Engineer: The target is the bacterial addiction module toxin RelE: MLKPIIWIGSSLKDLKEFPKEVQREFGYALCQAQMNKKHHRTNPLKGFDGVMEIVSDYDKDTYRGIYTYKLGVNIYVLHTFKKKSKKGIKTPKEEIEVIKQRLKRAKEIAEGK

The starting minibinder is: MFKTIEERVAYLKEVIPDMKEYYRLAKKQGLSNRVWGFFEKEAPEDLSELEEEYKAYAKKLKQ

This is the structural model for those sequences.
Amino acid sequence: MLKPIIWIGSSLKDLKEFPKEVQREFGYALCQAQMNKKHHRTNPLKGFDGVMEIVSDYDKDTYRGIYTYKLGVNIYVLHTFKKKSKKGIKTPKEEIEVIKQRLKRAKEIAEGK
Amino acid sequence: MFKTIEERVAYLKEVIPDMKEYYRLAKKQGLSNRVWGFFEKEAPEDLSELEEEYKAYAKKLKQ
Repeated sequence: MLKPIIWIGSSLKDLKEFPKEVQREFGYALCQAQMNKKHHRTNPLKGFDGVMEIVSDYDKDTYRGIYTYKLGVNIYVLHTFKKKSKKGIKTPKEEIEVIKQRLKRAKEIAEGK
Repeated sequence: MFKTIEERVAYLKEVIPDMKEYYRLAKKQGLSNRVWGFFEKEAPEDLSELEEEYKAYAKKLKQ
């Protein structure tokens, strides 16, 4: 049985603006998550429980997709963004704050609010 | 993405069957708007694009 996806905030709209190849890689990773499988380009997001990060490199840019899998029966896609940092591989603080806000929203939805 | 034609063909050979099963399950469960790529237009186009890409790369390997 597939877990449904719930897209939080602008996460779907933002994903659809990425290159088609990135959309396909994110799509495949999310399909695997919906089938209770882990795509090889996904890793746990540090500092969060049950939150995964999909990483897709395309041309000279890196794209990130953040989703949960531990909130009831749904996959919640919290954030999709293009990494703008010229240094390091860490998720920028502003993106972390978006993730935190949307994780709170996802928890409210899972609790029936 | 992948660097060689062989890597791309191997990837598509694995992905295409998974995507076919995924879309079949999604349709069976009635999960419109709650699955990636589950729109009548997008789902057929996504699979068709992947299958055409696979055929093109597989043909190049035979040359």

Analyst: Every structure and outcome here comes from computer prediction, with nothing measured in a lab.

Engineer: Is the candidate with Y22L, V35I and W36P a stronger or weaker binder than the start?

Analyst: Neither; it is predicted to be about on par, so the start remains the parent sequence. In the binder's first helix, L22 keeps nonpolar contacts but loses tyrosine's hydrogen bond to target Q34. The binder shifts, with loop residue I35 reaching target I5, G27 and C31, and P36 lying against W7, L12 and L15. Gains and losses may cancel.

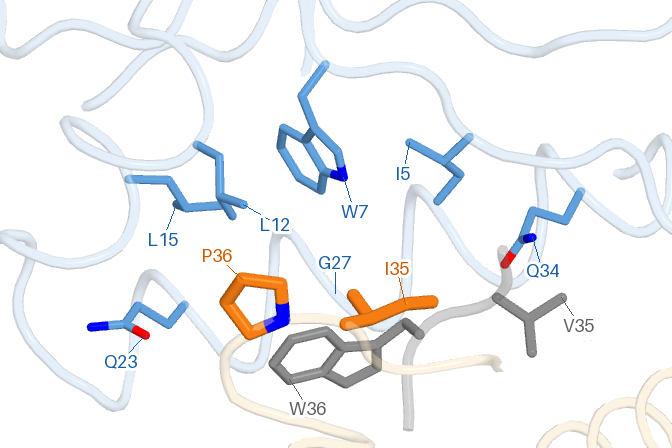
W36P and V35I near target I5, W7, L12 and L15, with old side chains gray, new ones orange and target residues blue. Each close-up shows one of several predicted models, with close polar atoms joined by dashes; some don't hold up in repeat predictions, and the text doesn't count them.

Engineer: What do the loop substitutions R34V and W36L do to binding?

Analyst: Nothing, by prediction. Binder R34 only grazed the target, and valine makes no lasting contact. L36 keeps target L15 but gives up W7 and Q23, suggesting that tryptophan's bulk is dispensable.

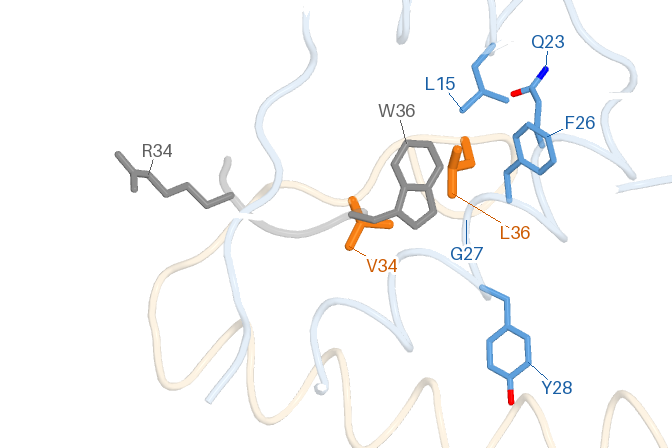
W36L and R34V, shown with target L15, Q23 and G27.

Engineer: Are V15M and Y22L bad news?

Analyst: Neither good nor bad, in the model. Binder M15, in the first helix, rests on target Y28 as valine did. L22 still covers target L2, C31, Q34 and M35, so the lost hydrogen bond seems affordable here.

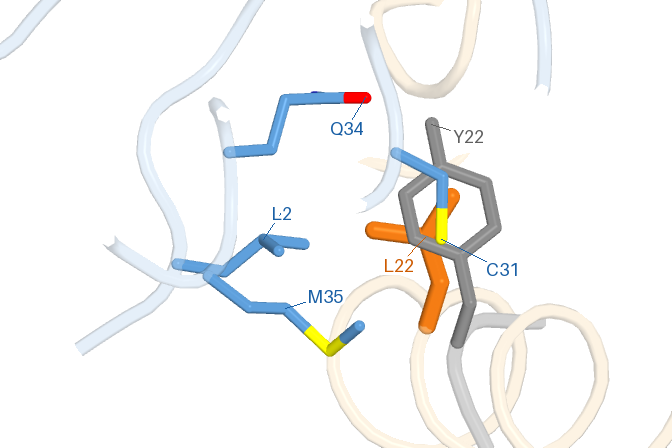
Y22L beside target L2, C31, Q34 and M35.

Engineer: Do F39T and E53D impair binding?

Analyst: No, predicted binding improves, and this becomes the parent sequence. Binder loop position 39 has no stable target contact before or after. In the second helix, E53 only brushed target R24, whereas the shorter D53 forms a salt bridge with it. That pairing may help, but the binder also repositions, and neither substitution is tested alone.

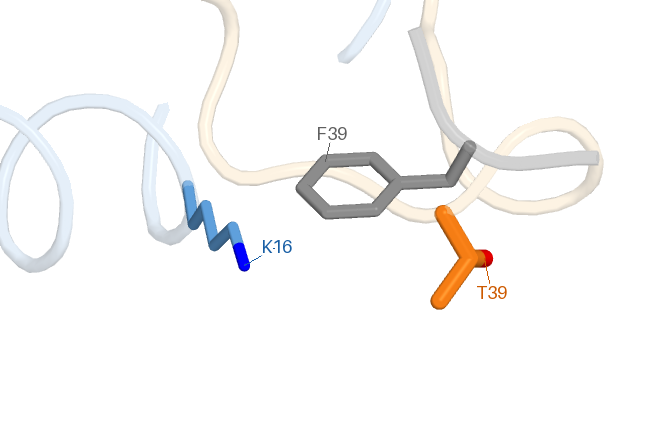
F39T, shown with target K16.

Engineer: Would Y22L, L50V and D53E count as affinity-maturing?

Analyst: No, they erode predicted affinity, and the model cannot place the binder reliably. In the parent sequence, L50 and D53 of the second helix both meet target R24. Disturbing them along with Y22 may remove too much support.

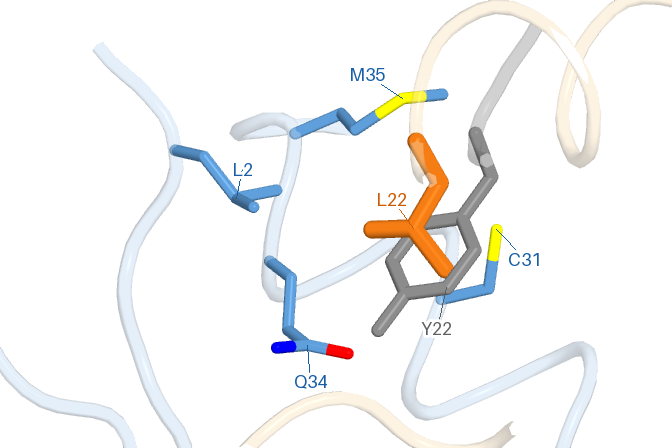
Y22L, shown with target L2, C31, Q34 and M35.

Engineer: Does binding get worse or better with Y22M, P44E and E45L?

Analyst: Worse, the prediction says. Binder M22 keeps target L2 and C31 but loses Q34 and M35. Positions 44 and 45, in the second helix, stay off the target, so thinner coverage at 22 is a plausible cause, though effects on the fold are possible.

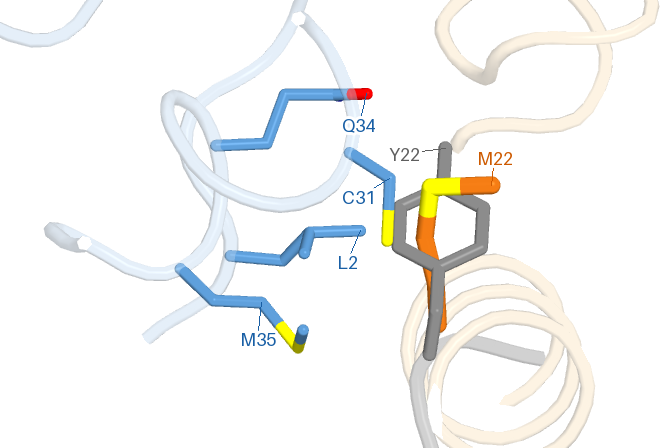
Y22M near target L2, C31, Q34 and M35.

Engineer: Is the candidate with Y11R and Q29R stronger or weaker?

Analyst: Much weaker by prediction, with no dependable placement. In the first helix, Y11 lay against target Y28, while Q29 touched target M1 and L2 and hydrogen-bonded to the L2 backbone. Long, charged arginines may suit neither site, particularly on a target rich in basic residues.

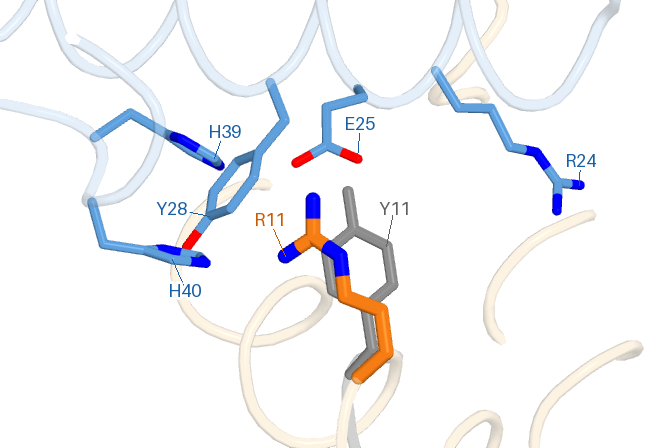
Y11R, shown with target R24, Y28, H39 and H40.

Engineer: What is the verdict on L25F, P44H and E49Y?

Analyst: Decline, as modelled. In the first helix, F25 keeps target L2 but loses M35. H44 makes no lasting contact, and Y49, in the second helix, trades a salt bridge with target K20 for packing against R24. The binder shifts, and its D18 leaves target Y28 for Q32 and K37, apparently a poor exchange overall.

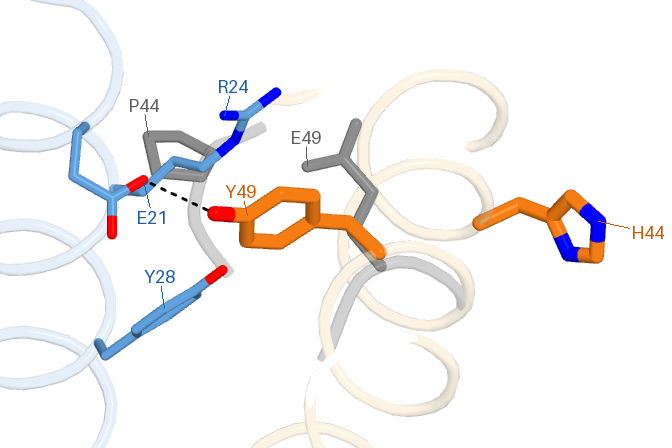
E49Y and P44H, shown with target E21, R24 and Y28.

Engineer: Are Q29L and F38W bad news?

Analyst: Yes, predicted binding falls, and the binder's position becomes uncertain. Leucine's side chain cannot replace Q29's hydrogen bond to the target L2 backbone. Tryptophan may also be too large for loop position 38, where phenylalanine touched target L12.

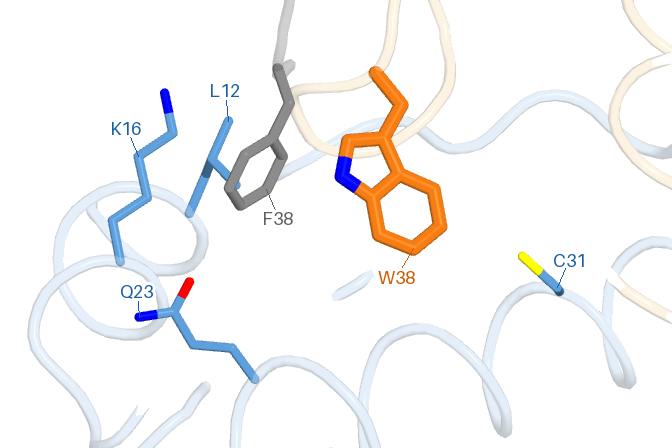
F38W overlaid on the parent pose, near target L12, K16, Q23 and C31.

Engineer: Do D18I and L25M impair binding?

Analyst: Yes, the model expects so. Binder I18, in the first helix, touches target Y28 and Q32 but cannot accept the hydrogen bond from Y28. M25 adds contact with target M1, yet the extra packing seemingly fails to replace that polar link.

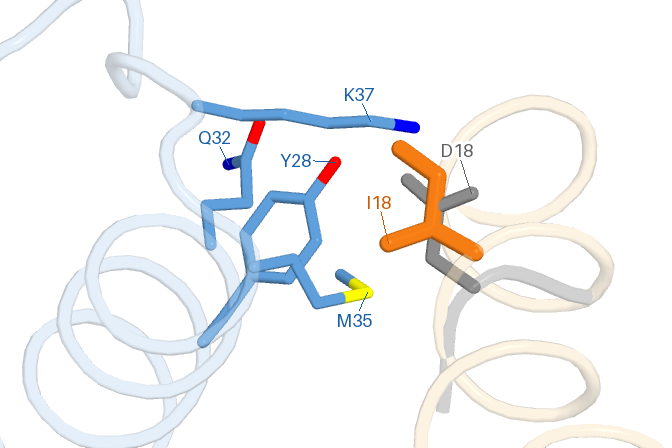
D18I among target Y28, Q32, M35 and K37.

Engineer: Would V15E, R34Q and W36P mature affinity?

Analyst: Yes, predicted affinity rises greatly, making this the parent sequence. Binder E15 stays against target Y28, hydrogen-bonds to it through its backbone, and forms a salt bridge with R24, which binder D53 releases. Binder Q34, where arginine had no firm contact, hydrogen-bonds to the I5 backbone and W7 of a target strand, and to target Q34. P36 nestles against target W7, L12 and K16.

The binder shifts, bringing its Y11 to target H39 and H40. Proline may stiffen the loop, but it brought no net gain in its earlier combination, so the credit belongs to the set.

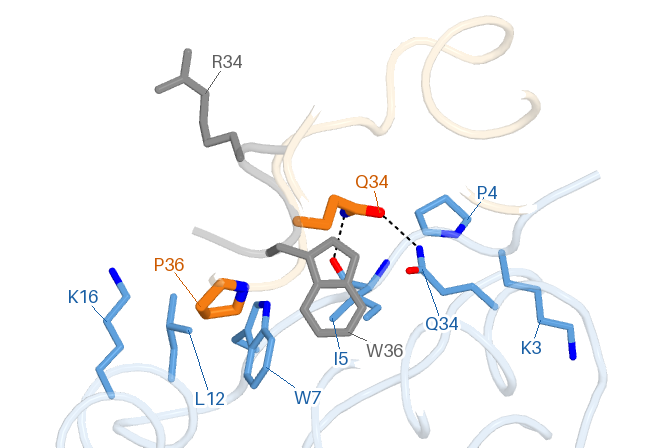
W36P and R34Q beside target P4, I5, W7, L12, K16 and Q34.

Engineer: Worse or better with M19F and Y22L?

Analyst: Most likely much worse, with no trustworthy predicted pose. Binder M19, in the first helix, fitted against target Y28 and C31. A rigid ring may not fit where flexible methionine did, and Y22's hydrogen bond to target Q34 is removed too.

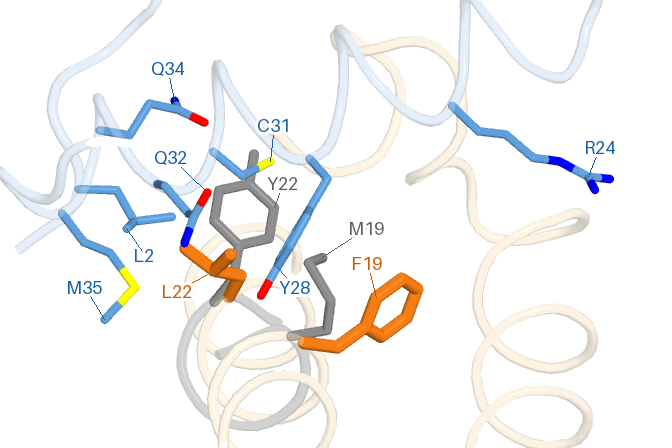
Y22L and M19F, shown with target L2, Y28, C31, Q34 and M35.

Engineer: Stronger or weaker with M19F, F38Y and L50V?

Analyst: Far weaker, the model predicts. Binder F19 keeps target C31 but loses Y28. F38 had covered target R24, G27, Y28 and C31, whereas Y38 only skims R24. Position 50 had little contact to lose, so disrupted packing around target Y28 looks likelier.

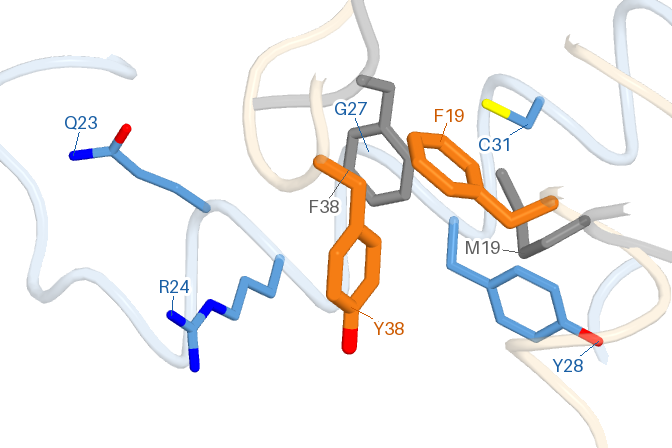
F38Y and M19F near target R24, G27, Y28 and C31.

Engineer: What follows from E15V, A26S and F38Y?

Analyst: Decline, and a steep one by prediction. Binder V15 cannot pair with target R24. Y38 gains a hydrogen bond to the R24 backbone but loses Y28, while position 26, in the first helix, still just grazes target L2. The lost charge and altered ring could both matter.

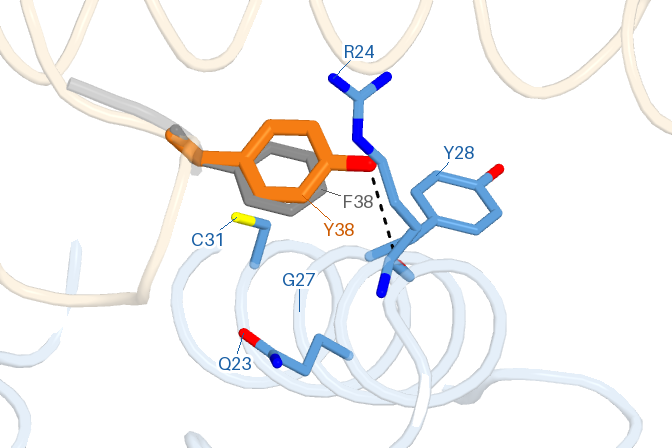
F38Y beside target R24, G27, Y28 and C31.

Engineer: Are E15M and Y22L bad news?

Analyst: Yes, very bad for predicted binding. Binder M15 touches target R24 and Y28 without a salt bridge, and L22 loses target L2 and Q34. These same residues were harmless in the starting design, which suggests that the newer pose depends on polar links they cannot make.

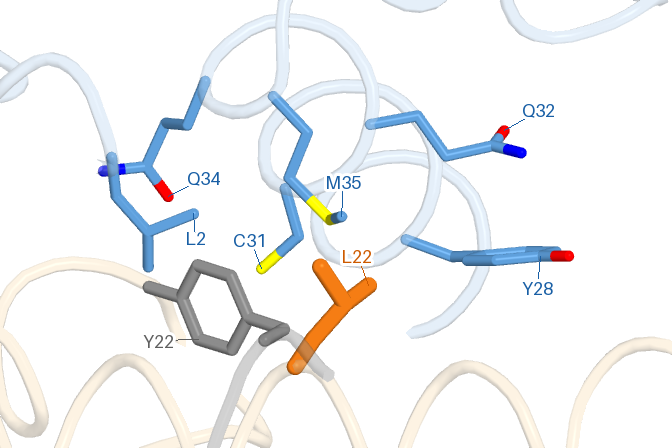
Y22L, shown with target L2, C31, Q34 and M35.

Engineer: Do A26T, Q29S and F38L impair binding?

Analyst: Yes, severely in the model. Binder T26 gains contact with target L2, but the short S29 loses the hydrogen bond to that residue's backbone. L38 no longer holds the patch around target G27, where the absence of a side chain probably leaves room for a flat ring.

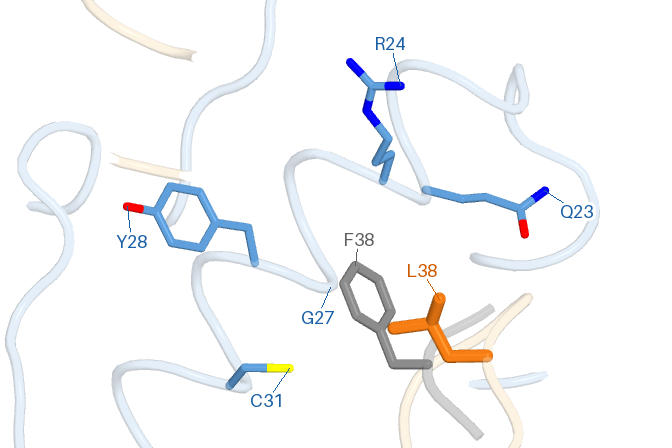
F38L, shown with target R24, G27, Y28 and C31.

Engineer: Would E15Q, A26D and F38H mature affinity?

Analyst: No, predicted affinity drops sharply. Binder Q15 resembles glutamate in shape but lacks the charge, and the salt bridge to target R24 disappears. D26 puts a charge against nonpolar target L2. H38, like tyrosine before it, bonds to the target R24 backbone but loses Y28. Any of these could contribute.

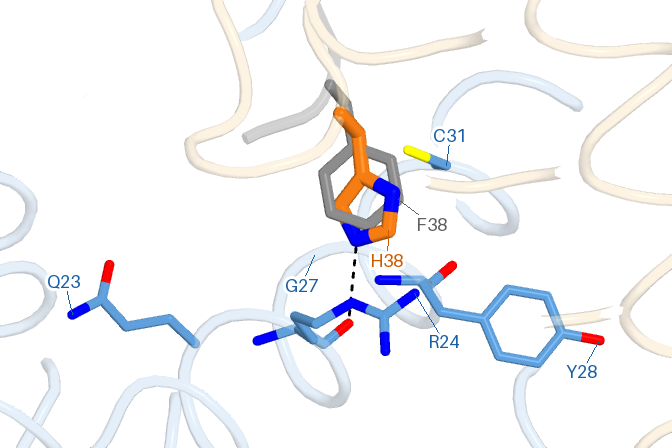
F38H beside target R24, G27, Y28 and C31.

Engineer: Which design is best overall?

Analyst: The one carrying F39T and E53D plus V15E, R34Q and W36P, predicted to bind far better than the start: MFKTIEERVAYLKEEIPDMKEYYRLAKKQGLSNQVPGFTEKEAPEDLSELEEDYKAYAKKLKQ

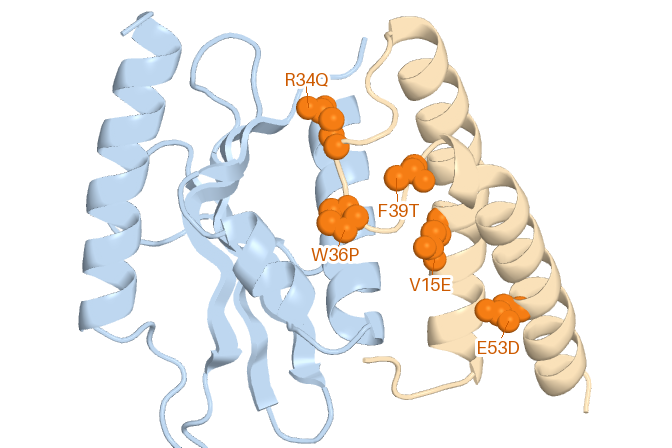
The final complex, with the target pale blue, the binder pale orange and side chains that differ from the start as orange spheres.

Engineer: What does this target want from a binder?

Analyst: The predictions favor nonpolar packing around target G27, Y28 and C31, supplied by binder Y11, flexible M19 and the plain aromatic ring of F38. Around it they favor acidic side chains: binder E15 and D46 facing target R24, and binder D18 and E21 facing K37, with D18 also bonding to Y28. Binder Y22 and Q29 combine contact at target L2 with hydrogen bonds, while the loop's Q34 and P36 engage the region around target I5 and W7.

Candidates fare worse in the model when they remove the charge at binder 15 or 18, put phenylalanine at 19, or replace Y11, Q29 or F38. Leucine at 22 is tolerated only in the starting background. Because the substitutions all come in groups, these preferences for individual positions remain inferences.